# Reshaping a Minibinder Against a DUF1273 Protein

The starting design is a 65-residue minibinder that meets its target, a DUF1273 domain-containing protein from a Clostridiales bacterium, with two helices and the loop between them. All structures and binding changes described here come from computation, and none has been checked by measurement.

Target sequence: MKTCCFIGHRNVEGTPELRERLKDVVRRLITEKGVSRFLFGSKSLFDDLCHEVVTKLREEYPQIRRVYVRTYYTELGEQYTKYLLKSYEDTYLPEGVEKAGRAAYVERNQEMIKASEYCVFYYDENYKPKERKYSRRNLTYYQPKSGTEVAYEYAKRKGKEIINLKVGECELKS

Starting design: GREEVIRKLREIRKLARALARSGHTKRDVRSFLEFLFEENGLADLGFVMERMFDRIIAEAEAESQ

Here is the predicted structure of the unmutated complex.
């Protein structure tokens, strides 16, 4: 059983072109790479788009499983779990995710990446916040990384196969 | 009865508000509300659900400013 996770910027426009590229990549992961398990983290438009595409493809490939990987969010309890299971075959809170906020999202993404052979990203390497800290001789340049950038670098360090939909590299490696 | 429905609506609003404040999409919040209404035997109260949804989203958007 092979696993694919989805990670991308929060504000991704789901154009027909992006949707078709994503659908093509996911279909090839299923048919050519034997992927049967897809990991999702909610809270972004990219995650919603990926869930829609995978859900539609389940009509053709009913064996694939949608898995929601939770962060520490709220005290929603059993009702939220039951709700998730109407749209996902499984859900879990990774053991290492203990705190709310930004650190929880970073840790959740890293757990998803560790569990995956394939990582589908929507990551714009050229996106930079307008306000930068700038180092000169006596100052250190410092630019906080986005959660997507942190995840992307982690996936590279872990040697995962990465498909980044932003840069048009939608072909799977042989 | 009537008191039980009011209690259910209070709890539903509490849960959906918590999800909306977590920054989940409007689609997610609406879908969760639909689920909660059905699970509580209130699926015939769609009008109430729509008004609840609108208020919850408005509250969450105001708080994010």
């Amino acid at each position: 059983m092979k696993t694919c996770c989805f990670i991308g910027h929060r504000n991704v426009e789901g154009t027909p072109e992006l949707r078709e590229r994503l659908k093509d990549v996911v279909r090839r992961l299923i048919t050519e790479k034997g992927v049967s398990r897809f990991l999702f983290g909610s809270k972004s438009l990219f995650d919603d788009l990926c869930h829609e595409v995978v859900t539609k493809l389940r009509e053709e490939y009913p064996q694939i499983r949608r898995v929601y990987v939770r962060t520490y969010y709220t005290e929603l309890g059993e009702q939220y779990t039951k709700y998730l299971l109407k749209s996902y075959e499984d859900t879990y809170l990774p053991e290492g995710v203990e705190k709310a906020g930004r650190a929880a999202y970073v840790e959740r993404n890293q757990e998803m990446i560790k569990a995956s052979e394939y990582c589908v990203f929507y990551y714009d390497e050229n996106y930079k916040p307008k306000e930068r800290k700038y180092s000169r001789r006596n100052l250190t340049y410092y630019q906080p990384k986005s959660g997507t950038e942190v995840a992307y670098e982690y996936a590279k360090r872990k040697g995962k196969e990465i498909i980044n939909l932003k840069v048009g590299e939608c072909e799977l490696k042989s | 009865g009537r008191e039980e429905v009011i209690r259910k609506l209070r709890e539903i609003r509490k849960l959906a508000r918590a999800l909306a404040r977590s920054g989940h999409t409007k689609r997610d919040v609406r879908s969760f509300l639909e689920f909660l209404f059905e699970e509580n035997g209130l699926a015939d109260l769609g009008f109430v659900m729509e008004r609840m949804f609108d208020r919850i989203i408005a509250e969450a958007e105001a708080e994010s400013q």

On the binder's first helix, L15 and L19 rest against target L76, and the backbone of S22 hydrogen-bonds to target K43. In the binder's loop, H24 and T25 bond to target Y80 and D48, respectively. The second helix lays F32 and F35 against target Y83, while its R27 and E39 form salt bridges with target E52 and K82.

Each design is compared with the parent sequence, meaning the best one found so far.

## Design 1: L15F and L19M

The binder is changed by L15F and L19M, and predicted binding is impaired. On the first helix, F15 keeps leucine's contacts with target L76 and Q79, while M19 extends its reach to target Y83. Binder D28 loses a hydrogen bond to Y83 and sits near the like-charged target D48. The new side chains may disturb the fit, though neither can be blamed individually.

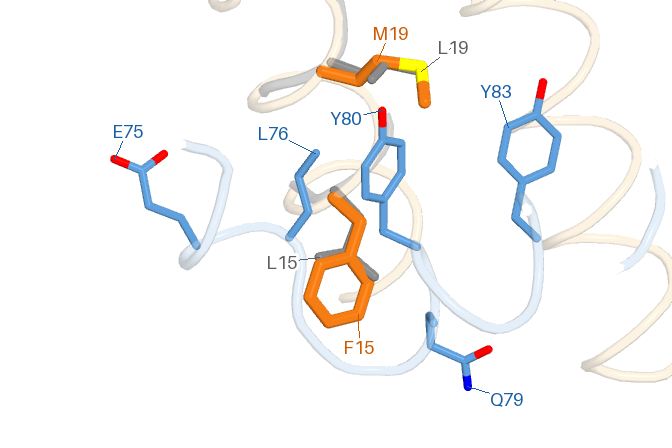
L15F and L19M near target L76, Q79, Y80 and Y83, with old side chains in gray, new ones in orange and target residues in blue. The close-ups each come from a single predicted structure, whose polar contacts are dashed; the text follows the consensus of the predictions, so the two can differ.

## Design 2: S31T

In the S31T variant, the binder's modelled hold on the target is essentially unchanged. Threonine, like serine, lies against target Y83 from the second helix and hydrogen-bonds to it. Keeping the hydroxyl seems to preserve the interaction, and the parent sequence stays.

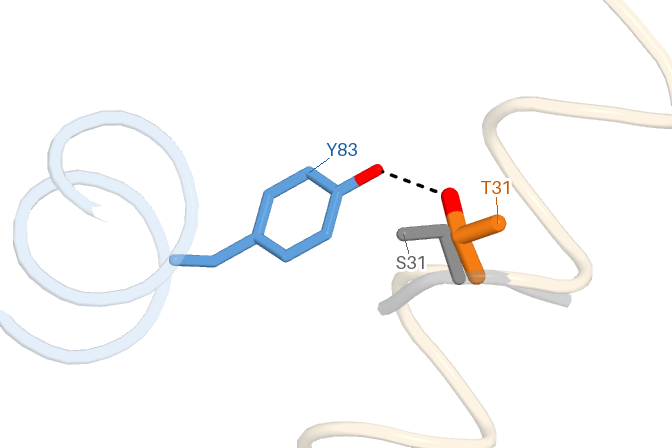
S31T beside target Y83.

## Design 3: L15T and S31I

Together, L15T and S31I are a large predicted loss for binding. Threonine shortens the side chain that met target L76 and Q79, and isoleucine removes the hydroxyl that bonded to target Y83. The variant cannot be placed reliably on the target, so its contacts offer no explanation.

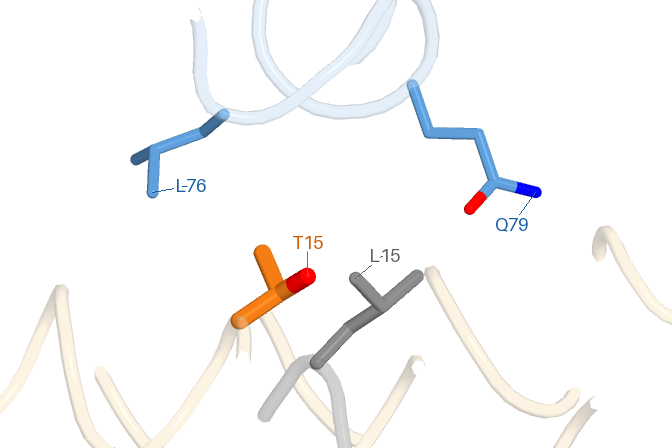
L15T with target L76 and Q79.

## Design 4: L15R

Relative to the parent sequence, L15R makes the predicted interaction weaker. Arginine still touches target L76 and adds hydrogen bonds to target Q79 and the backbone of target E75, but binder T25 loses its bond to target D48. The new bonds may not repay the cost of putting a charge against a nonpolar surface.

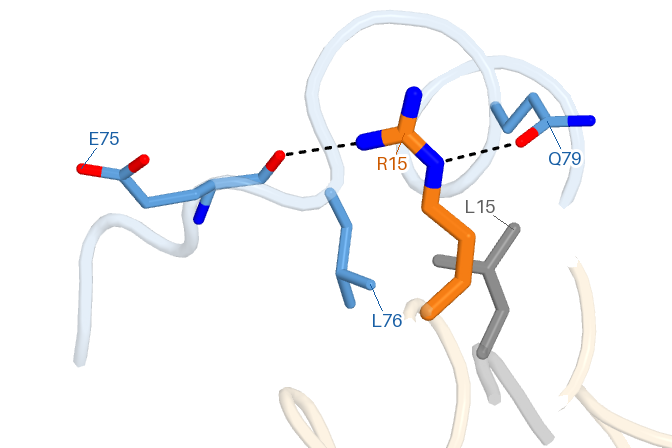
L15R with target E75, L76 and Q79.

## Design 5: L36F

The computed verdict on L36F is roughly unchanged binding. Leucine, on the second helix, touches only target Q79, whereas phenylalanine also reaches target L76, Y80 and Y83. However, the binder shifts, and its L15 and L19 lose contact with L76. Gains and losses appear to cancel, and the substitution is not kept.

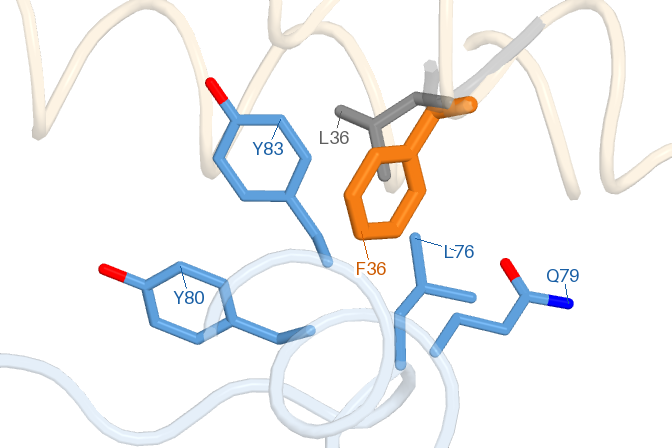
L36F with target L76, Q79, Y80 and Y83, the old binder laid onto the new pose.

## Design 6: S22A and D28H

The binder bearing S22A and D28H is predicted to stick to the target better than the parent sequence. A22 keeps the backbone bond to target K43 and adds one to target Y105. Where aspartate bonded to target Y83, H28 rests against that ring and bonds to target Y80, which binder H24 releases.

Histidine may suit these tyrosines, and it removes a negative charge from the neighborhood of target D48. The credit cannot be divided, and both substitutions enter the parent sequence.

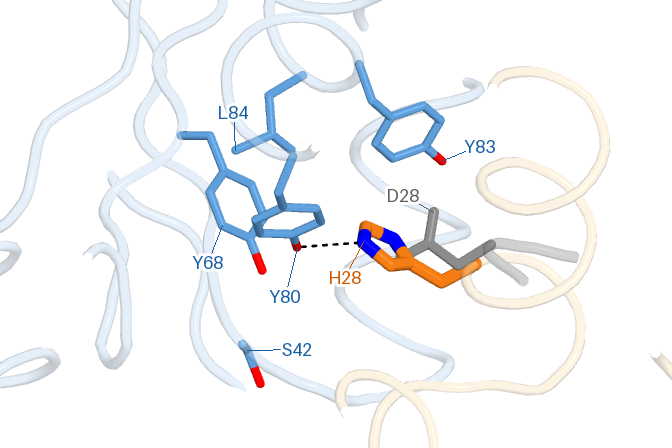
D28H among target Y68, Y80, Y83 and L84.

## Design 7: A22G and F32Y

Changing the binder by A22G and F32Y severely impairs predicted binding. G22 retains the backbone bond to target K43 but loses that to target Y105. Y32 meets target Y80 and Y83 just as phenylalanine does. Glycine could loosen the first helix, or the tyrosine hydroxyl could be costly to bury, but the pairing leaves this unresolved.

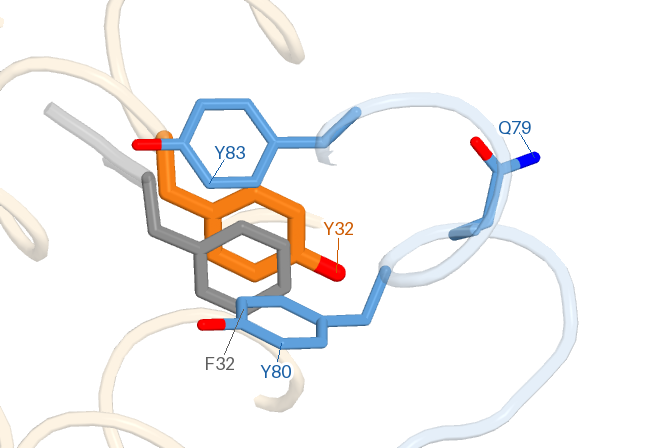
F32Y with target Q79, Y80 and Y83.

## Design 8: F32R and F35M

With F32R and F35M, the binder's expected hold is far weaker. The substitutions remove the rings that flank target Y83 and put a charge beside target Y80. No dependable binding arrangement emerges, so loss of aromatic packing is only a plausible cause.

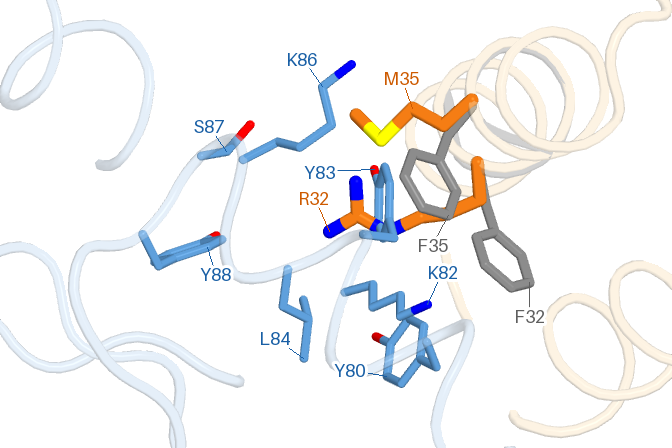
F32R and F35M with target Y80, K82, Y83 and K86, the variant laid onto the earlier design's pose.

## Design 9: E11R and S31G

The combination of E11R and S31G is a predicted gain for binding. Position 11, on the first helix, has no lasting target contact before or after. G31 gives up serine's hydrogen bond and only grazes target Y83, while binder H28 moves its packing from Y83 to target Y80.

Glycine may make room, or the charge reversal may act at a distance; the contacts do not settle which. Both substitutions are carried forward.

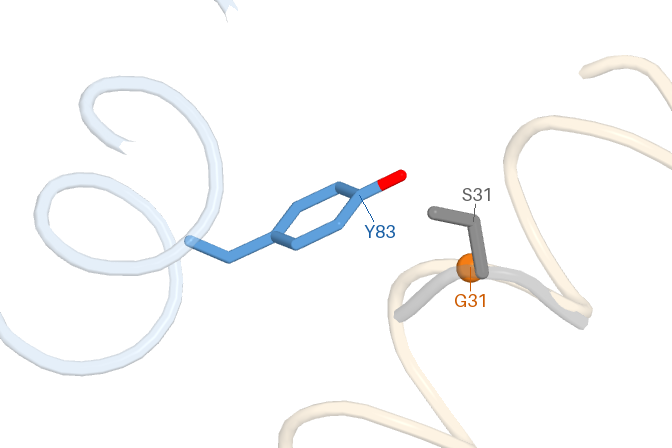
S31G beside target Y83.

## Design 10: A22I

Compared with the parent sequence, A22I makes the modelled interaction much weaker. Isoleucine keeps the backbone bond to target K43 and the contact with target Y73 that alanine has in the current parent. Nearby, binder H24 trades its bond to Y73 for other partners, and binder T25 and R27 stop packing against target D48. The branched side chain probably displaces the adjoining loop.

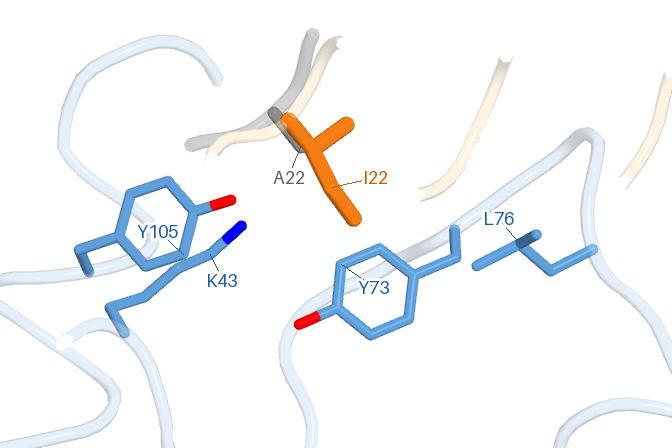
A22I with target K43, Y73, L76 and Y105.

## Design 11: L15V and E38T

The prediction for L15V with E38T is sharply reduced binding. Valine still touches target L76, but threonine, on the second helix, loses the salt bridge that E38 makes with target K86 in the parent. Binder H24 also loses its bond to target Y73. Either shortened side chain could be responsible.

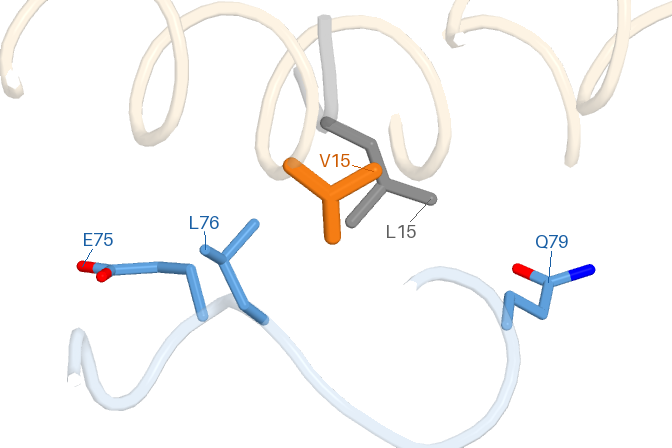
L15V with target E75, L76 and Q79.

## Design 12: G23S

The binder bearing G23S is expected to stick less well than the parent sequence. The loop glycine bonds through its backbone to target R10, whereas serine merely brushes target S42, K43 and Y105. Binder A22 also loses its bond to K43. Glycine allows backbone angles that other residues resist, and this turn may need them.

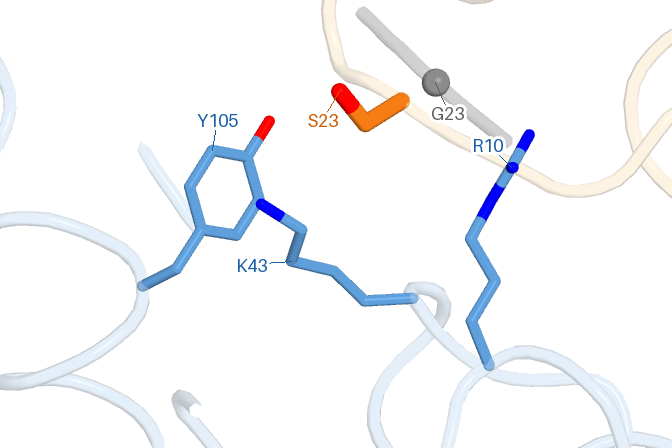
G23S with target R10, K43 and Y105.

## Design 13: A22D

The binder is changed by A22D, and computed binding suffers. Aspartate keeps the backbone bond to target K43 and adds a salt bridge to it, but gives up alanine's contact with target Y73. As with isoleucine, a larger side chain seems to fit poorly here, even with a favorable charge.

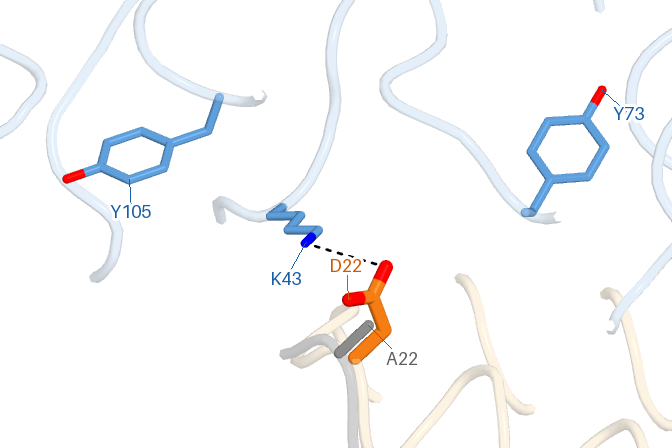
A22D with target K43, Y73 and Y105.

## Design 14: E39Q

In the E39Q variant, the predicted hold on the target is weaker. Glutamine resembles glutamate in shape but is neutral, and the salt bridge from the second helix to target K82 disappears. The likely cost is a contact lost with nothing to replace it.

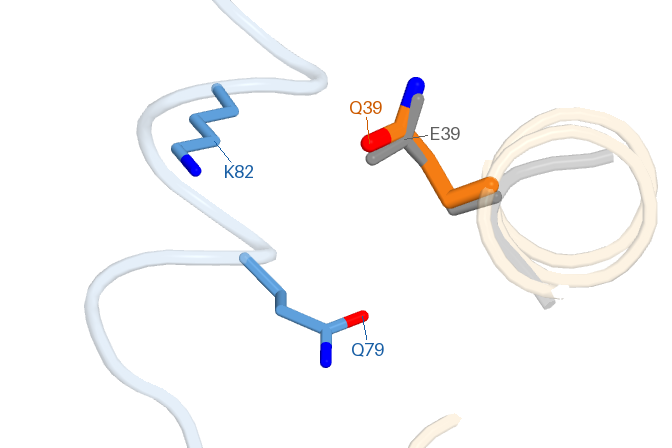
E39Q with target Q79 and K82.

## Design 15: G31V

G31V is a large loss for modelled binding. Valine presses against target Y83, which glycine hardly meets, while binder G23 loses its bond to target R10 and binder H24 its contact with target K43. Added bulk may lever the loop away. Size is probably only part of the reason, since the similarly shaped threonine, which can bond to Y83, is tolerated in Design 2.

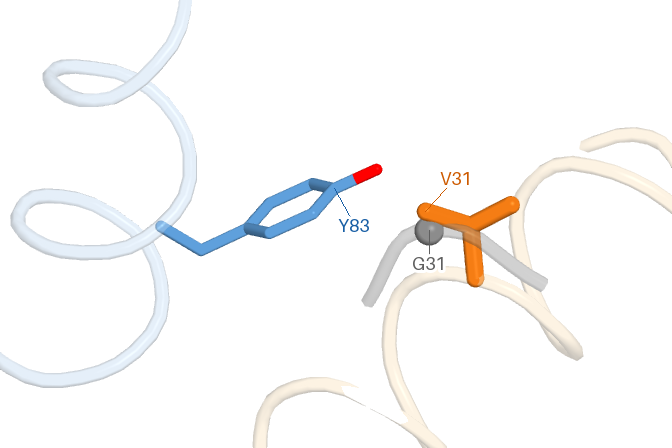
G31V beside target Y83.

## Design 16: A22L and R27F

Relative to the parent sequence, A22L and R27F make the expected interaction far weaker. L22 exchanges target K43 and Y73 for target Y72 and Y105. F27, on the second helix, scarcely reaches target D48, with which arginine forms a salt bridge in the parent. Crowding at position 22 and the lost charge pair could both contribute.

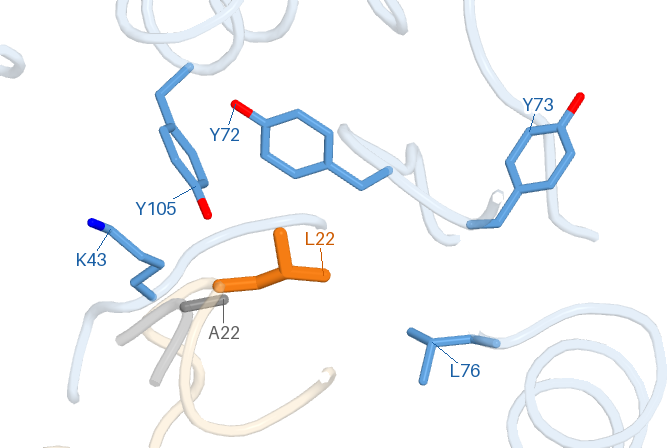
A22L with target K43, Y72, Y73 and Y105.

## Design 17: A18V

The computed verdict on A18V is improved binding. Alanine, on the first helix, touches only target E75. Valine also reaches target Y73 and L76, and binder L19 gains contact with Y73. The extra methyl groups appear to fill available space against nonpolar side chains, and V18 joins the parent sequence.

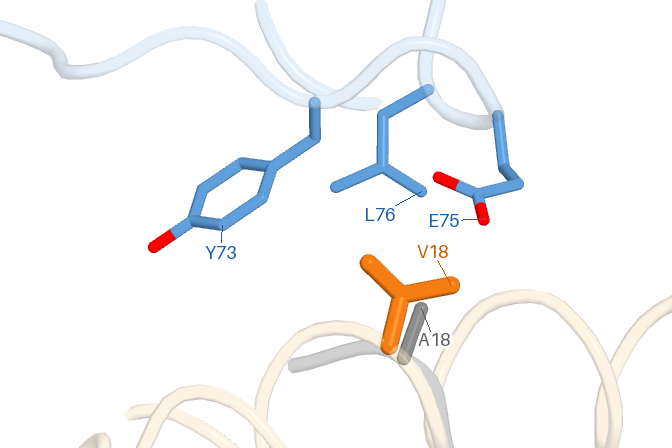
A18V with target Y73, E75 and L76.

## Design 18: E39F

The binder bearing E39F is predicted to stick about as well as the parent sequence. Phenylalanine gives up the salt bridge to target K82 but leans on target Q79, and binder H24 and T25 gain bonds to target S42. These contacts may supply the compensation that glutamine lacks. The parent keeps E39.

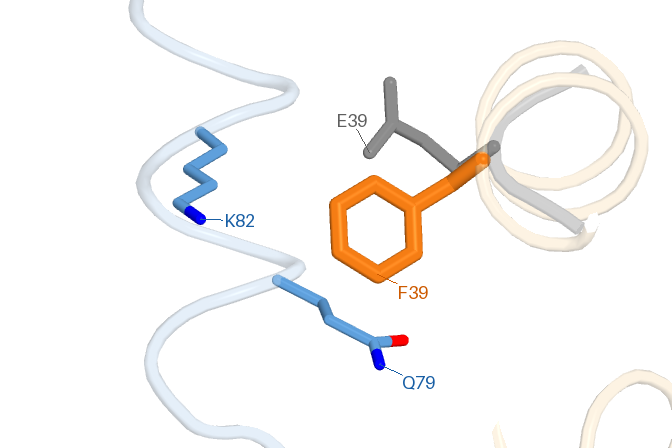
E39F with target Q79 and K82.

## The final design and what the target favors

The best sequence is Design 17, which carries E11R, A18V, S22A, D28H and S31G. It is predicted to bind far better than the starting design, and its interface is modelled with confidence.

Final design: GREEVIRKLRRIRKLARVLARAGHTKRHVRGFLEFLFEENGLADLGFVMERMFDRIIAEAEAESQ

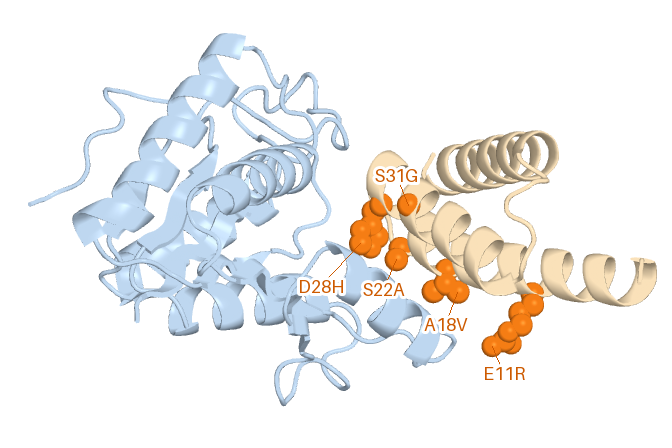
The final complex, with the target in pale blue, the binder in pale orange and side chains that differ from the start as orange spheres.

The predictions favor a nonpolar face over target Y73, L76, Y80 and Y83. The binder supplies it with medium-sized aliphatic residues, L15, V18 and L19, and the rings of F32 and F35. Binder H28 adds a ring that can also hydrogen-bond to target Y80. Of these, only V18 is isolated as a gain.

Small residues are favored where the fit seems close: binder A22 and G23, whose backbones bond to target K43 and R10, and G31 beside target Y83. Among the polar contacts, binder H24 bonds to target Y73, T25 to target D48, and R27 pairs with target D48 and E52. Position 39 appears to need a side chain that engages the target, either glutamate with K82 or phenylalanine with Q79.

The predictions argue against arginine at binder position 15, anything larger than alanine or serine at 22, serine at 23, branched nonpolar residues at 31 and glutamine at 39. They favor added contacts chiefly when the neighboring ones, especially those of the loop, stay in place.